Minibinder mutants against an ArsR-type protein

A cysteine marked one end of the largely hydrophobic, helical site on the target, an HTH arsR-type domain-containing protein from Gammaproteobacteria. All structures and binding outcomes here were computed, and none was measured.

Target sequence: MDIEIVAKALKELGHPTRLAIYKSVVRAGYKGIAVGGLQEKLDIPGSTLSHHVSGLASAGLISQRREGRTLFCVAEYEKLTSVIGFLQDECCFDEACEEEE

Starting binder: SDEREVFNEVIALMRTIVEGLKEGDKEKAKDALRKLAEILEKYPELIPDSAKEFGKFLVDIALDQ

This is the structural model for those sequences.
């Protein structure tokens, strides 16, 4: 059920700090943001950041990319686009629209 | 003018927000966010609950606060 995908994402983002982390990662664009830069931008403890990054990654909302000694957080934009597609399909408008997809 | 058009616009705005965020085009995302929030306020009964919830979610994650 596509509602469960949305509910799962909202549940993971129910914590204000985790939501703030996700916002920063999403706004960084496809290049992502280094964990150190994210910690500095949000001014939060490293252990707190690591905990929430793990939760976001487990939910498929972000991924991590290592480049040398630097770890980047990158948003899973295709996850968001997939949810939009499910909403479009699940709302059951005309059969003709569904056929053209 | 019809309800189908409003829902299609909501879907298109959501896609525009995601693309703007991915590309780092803050003005594109901001303009789409404003329009989406207005539709959610004006026409909540025309939009399925799941789409309203996701729309609110996108507005919340895309706002720079």
């Amino acid at each position: 059920m596509d509602i469960e995908i949305v509910a799962k994402a909202l549940k993971e983002l129910g914590h204000p700090t985790r939501l703030a982390i996700y916002k920063s990662v999403v706004r960084a664009g496809y290049k992502g943001i280094a964990v150190g830069g994210l910690q500095e931008k949000l001014d939060i403890p490293g252990s707190t950041l690591s905990h929430h990054v793990s939760g976001l990654a487990s939910a498929g909302l972000i991924s991590q990319r290592r480049e040398g000694r630097t770890l980047f957080c990158v948003a899973e934009y295709e996850k968001l686009t997939s949810v939009i597609g499910f909403l479009q399909d699940e709302c059951c408008f005309d059969e003709a629209c569904e056929e053209e997809e | 003018s019809d309800e189908r058009e409003v829902f299609n616009e909501v879907i298109a705005l959501m896609r525009t927000i995601v693309e703007g965020l991915k590309e780092g085009d803050k003005e594109k995302a901001k303009d789409a966010l404003r329009k989406l929030a207005e539709i959610l306020e004006k026409y909540p009964e025309l939009i399925p609950d799941s789409a309203k919830e996701f729309g609110k979610f996108l507005v919340d994650i895309a706002l720079d606060q």

Initially, binder helix 1 laid F7, I11, M14 and V18 along the target surface running from C91 past L87 and I84 to Y77. Helix 3 set F54 against target L80, V83, I84 and L87, and formed salt bridges with target K23 and R27. Each mutant was built on and compared with the template, the best design so far.

Mutant 1. L58F gave a large predicted loss. In helix 3, L58 had made no steady target contact, and with phenylalanine the binder could not be placed reliably. The larger ring may have crowded the surrounding packing, and leucine stayed.

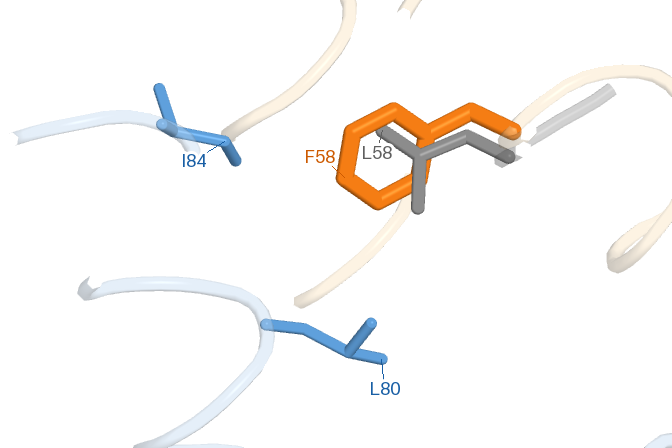
L58F near target L80 and I84, with the old side chain gray, the new one orange and target residues blue. Here and below, any dashes link polar atoms that lie close in one sampled model; a bond that most other predictions lack is treated as absent in the text.

Mutant 2. L21F left predicted binding about the same and was not kept. Both side chains rested against target V26 from helix 1, so the ring apparently added little.

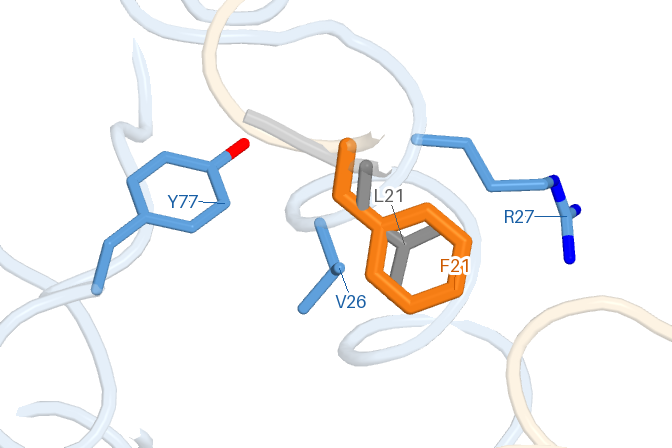
L21F with target V26, R27 and Y77.

Mutant 3. E3A had a positive predicted effect and became the template. Neither residue, early in helix 1, touched the target consistently, so contacts did not explain the benefit of removing this charge.

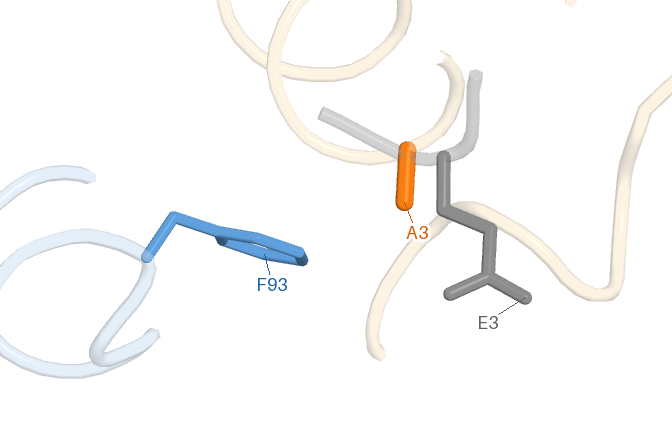
E3A with target F93.

Mutant 4. S50R/F57I was expected to be a stronger binder, and both helix 3 mutations were carried forward. S50 had grazed target L87 and C91, and R50 grazed only L87. F57 had met target L13 and Y22, whereas I57 kept L13. Binder F54 and I61 newly reached target L10 and L19, respectively, and binder L21 moved from target V26 to Y77. The helices may have settled more favorably, but neither mutation could be credited alone.

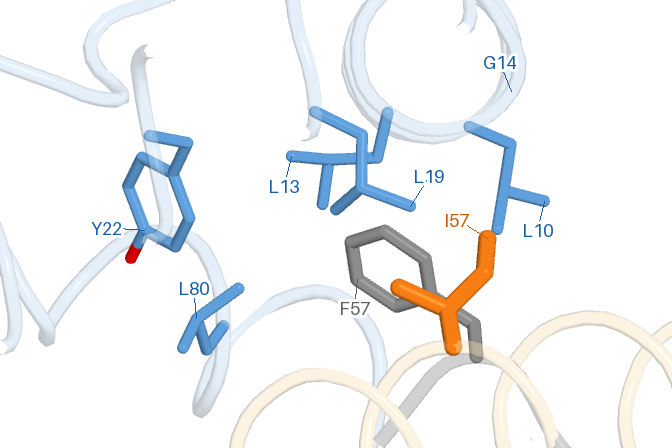
F57I among target L10, L13, L19 and Y22.

Mutant 5. With F54I, predicted binding was much weaker, and the template stood. The ring had spanned target L10, L80, V83, I84 and L87, while isoleucine missed L80 and I84. Its shape, branched next to the backbone, may have suited this hydrophobic patch poorly.

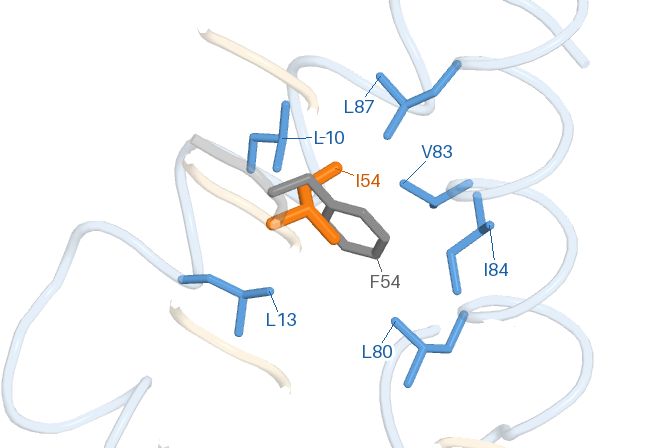
F54I among target L10, L80, V83, I84 and L87.

Mutant 6. D2S was neutral in the model and was dropped. Neither residue engaged the target from the start of helix 1. Binder V18 reached target Y77 and binder Q65 reached target V26, without evident benefit.

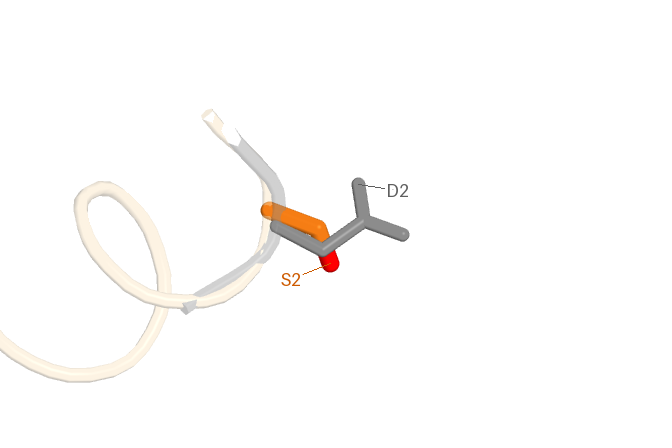
D2S, with no target residue close enough to draw.

Mutant 7. K22M made the design far less likely to bind, by the model, and was set aside. Both residues lay against target Y77 from helix 1, and M22 added a backbone hydrogen bond to target Y30. Helix 3 also gained backbone hydrogen bonds, but binder L21, I61 and D64 lost packing against target Y77, L19 and K23, respectively. Those losses may have outweighed the new bonds.

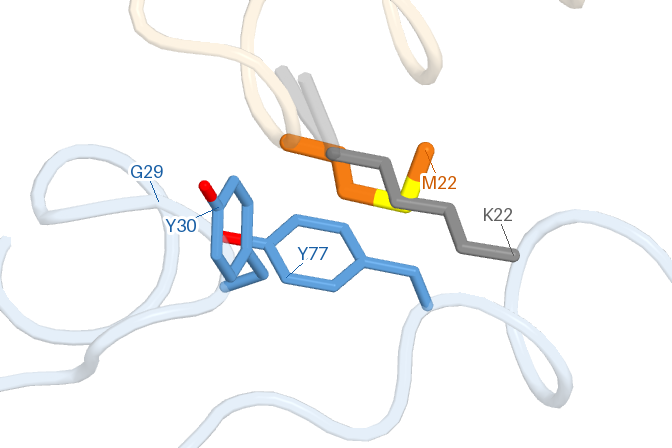
K22M with target G29, Y30 and Y77.

Mutant 8. D31N/L33A/F54L/K56R produced a predicted gain and became the template. Positions 31 and 33 in helix 2 and 56 in helix 3 had no steady target contact before or after. L54 retained only target L10 and L87, so reduced contact alone seemed unlikely to explain the F54I result. Leucine branches farther out and favors helices more than isoleucine does, though its contribution was not isolated.

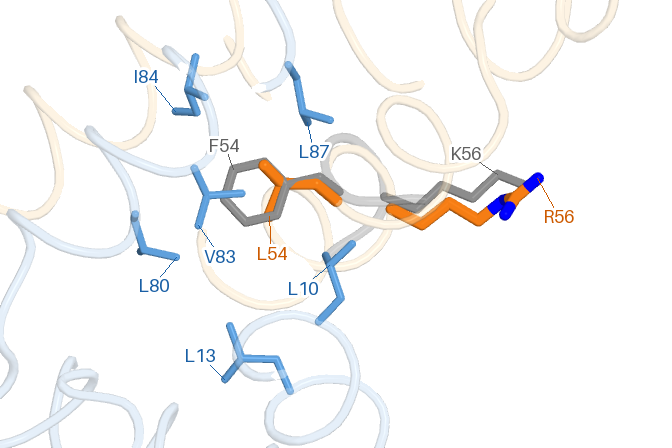
F54L/K56R with target L10, L80, I84 and L87.

Mutant 9. The predicted effect of R4E/R15K/P48T/L58H was strongly negative, and none was kept. In helix 1, position 4 brushed target D94 instead of E98, and K15 lacked arginine's hydrogen bond to target Q88. Loop residue 48 left target C91 for E90 and F93, while H58 pressed a polar ring against target L80 and I84. Any of these could have contributed.

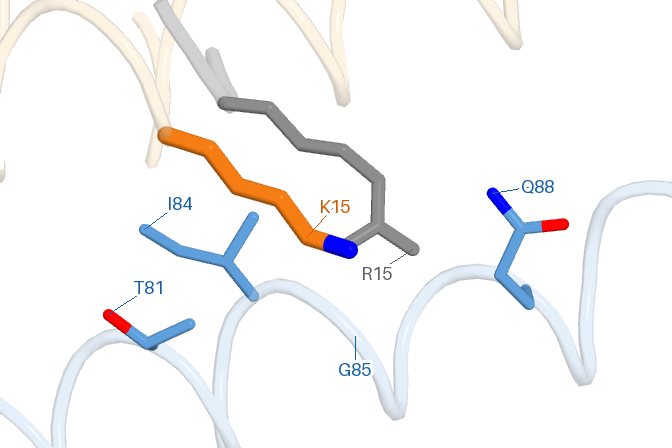
R15K with target T81, I84 and Q88.

Mutant 10. E53V made little predicted difference, so glutamate stayed. From helix 3, E53 had leaned on target L10, which valine only skimmed, suggesting that this contact mattered little.

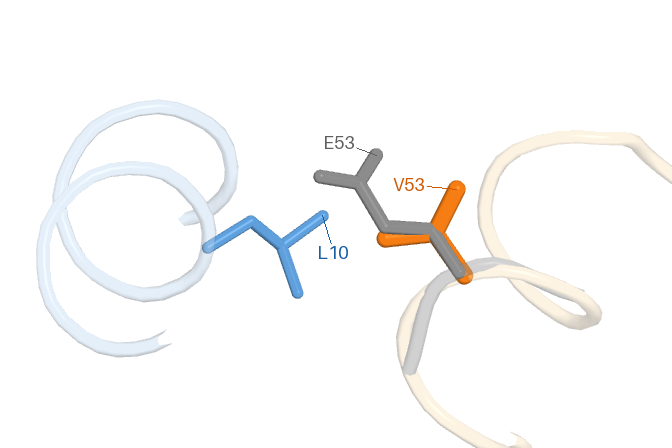
E53V beside target L10.

Mutant 11. M14L/K22Y was expected to be a weaker binder and was discarded. In helix 1, position 14 still met target I84 and position 22 still met target Y77. The contacts neither explained the loss nor singled out a mutation.

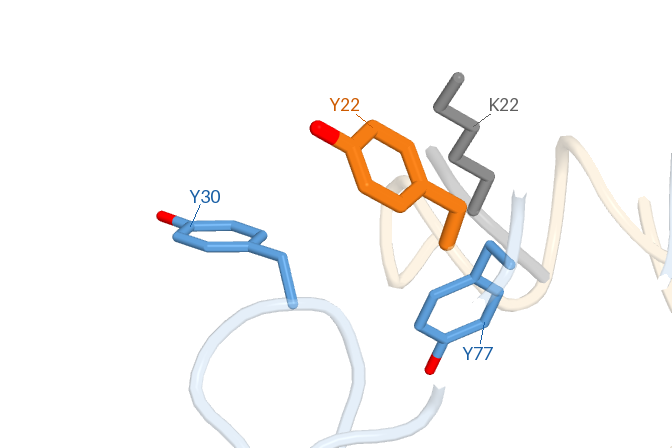
Binder K22Y with target Y30 and Y77.

Mutant 12. R4K/M14D/L54Y/D60N brought a large predicted loss, leaving the template in place. No reliable pose emerged. Previously, binder R4 had grazed target E98, M14 had covered target I84, L54 had met target L10 and L87, and D60 had paired with target K23. Putting charge or a hydroxyl against hydrophobic residues, and neutralizing a salt bridge partner, were plausible but inseparable causes.

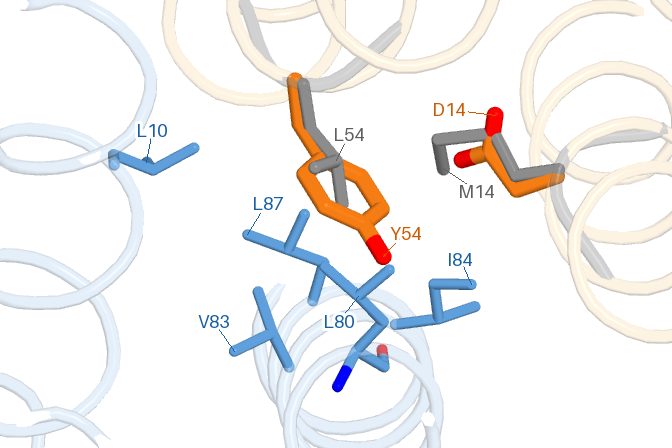
L54Y/M14D laid onto the template's pose, with target L10, I84 and L87.

Mutant 13. Predicted binding was much weaker for A3V/R4E, which was not retained. Position 3 stayed off the target, and position 4 lost its faint contact with target E98. Farther away, binder D64 lost its salt bridge to target R27. Repulsion between E4 and the target's acidic tail may have shifted the binder, although valine could also have contributed.

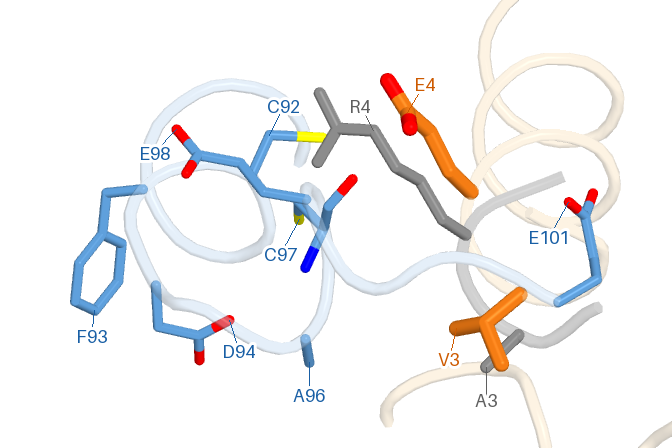
A3V/R4E with target F93, D94, E98 and E101.

Mutant 14. By the model, E45D/P48A/A51Y/I57T was far less likely to bind, and the template held. In the loop, position 45 remained away from the target and A48 lost target C91. In helix 3, T57 lost target L13, while Y51 settled onto target L87, which alanine had only grazed. Binder L54 lost that same leucine, so displacement by tyrosine was one possible cause, alongside reduced hydrophobic contact at 48 and 57.

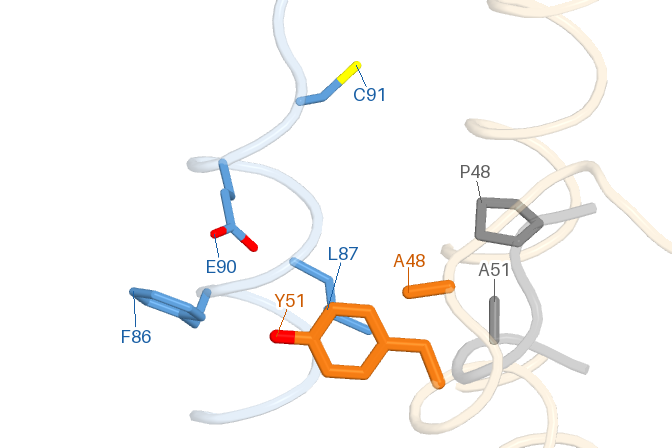
P48A/A51Y with target F86, L87, E90 and C91.

Mutant 15. R15N showed no clear predicted gain or loss and was not adopted. Asparagine kept the contact with target I84 but lacked the hydrogen bond to target Q88, which therefore appeared dispensable.

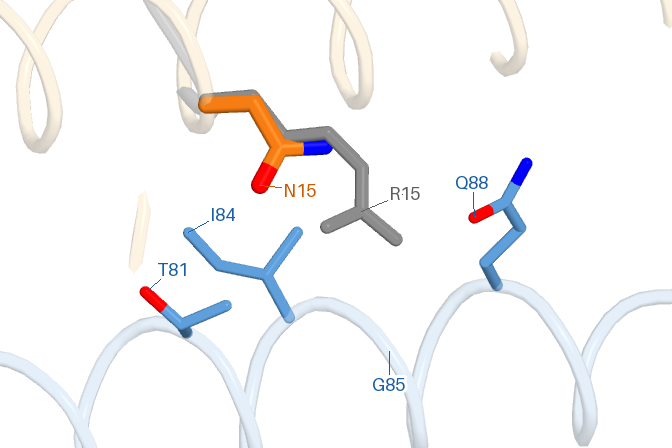
R15N with target T81, I84 and Q88.

Mutant 16. D60E/I61V was predicted to bind about as well as the template, which stayed. E60 preserved the salt bridge to target K23. The smaller V61 held target Y22 and V26 but gave up L19 and K23. Conserving charge and hydrophobic character apparently sufficed here.

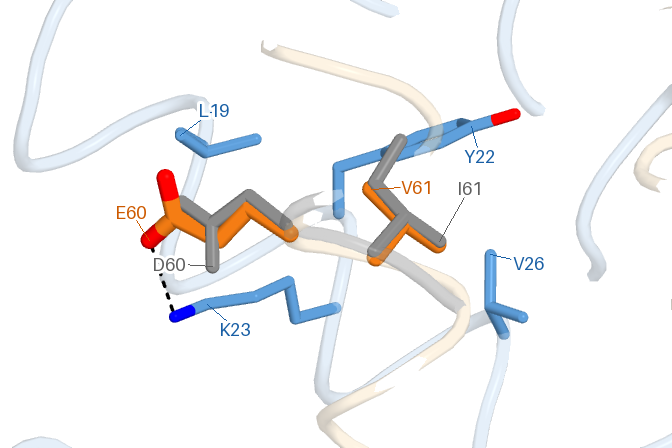
D60E/I61V with target L19, Y22, K23 and V26.

Mutant 17. R4E/R15H/A51M/L58F had a strongly negative predicted effect and was rejected. E4 lost touch with target E98, and H15 kept target I84 without bonding to Q88. M51 pressed on target L87 and F58 on target L80 and I84, where contact had been marginal. Both L58F and R4E had appeared in earlier losses, making them plausible contributors.

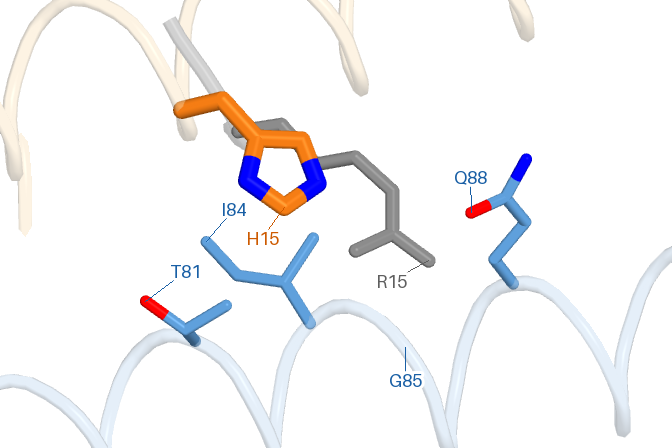
R15H with target T81, I84 and Q88.

The best design was mutant 8, carrying E3A/D31N/L33A/S50R/F54L/K56R/F57I relative to the start. Its predicted binding was much stronger than the starting binder's, and its interface was modelled with confidence.

Final binder: SDAREVFNEVIALMRTIVEGLKEGDKEKAKNAARKLAEILEKYPELIPDRAKELGRILVDIALDQ

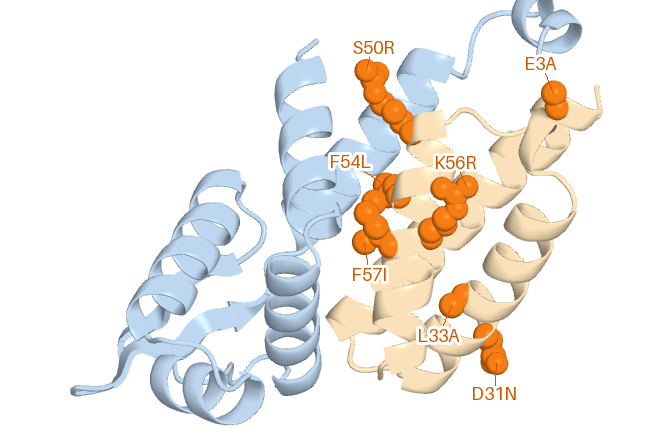
The final complex, with the target pale blue, the binder pale orange and side chains that differ from the start as orange spheres.

The predictions favored a hydrophobic face built from two helices. On helix 1, F7, I11, M14 and V18 covered the target from C91 to Y77, with L21 and K22 also against target Y77, and loop P48 against target C91. On helix 3, aliphatic L54, I57 and I61 covered target L10, L87, L13, L19, Y22 and V26, and in the final model R50 lay against target I3, L10 and L87. Acidic residues at binder 60 and 64 complemented target K23 and R27, and alanine was preferred to glutamate at binder 3.

The model tolerated L21F, R15N, E53V and D60E/I61V, but disfavored phenylalanine at binder 58, isoleucine at 54 and methionine at 22. Less certainly, because these mutations came in groups, it favored avoiding glutamate at 4, polar residues at 14, 54, 57 and 58, bulk at 51, and replacement of proline at 48.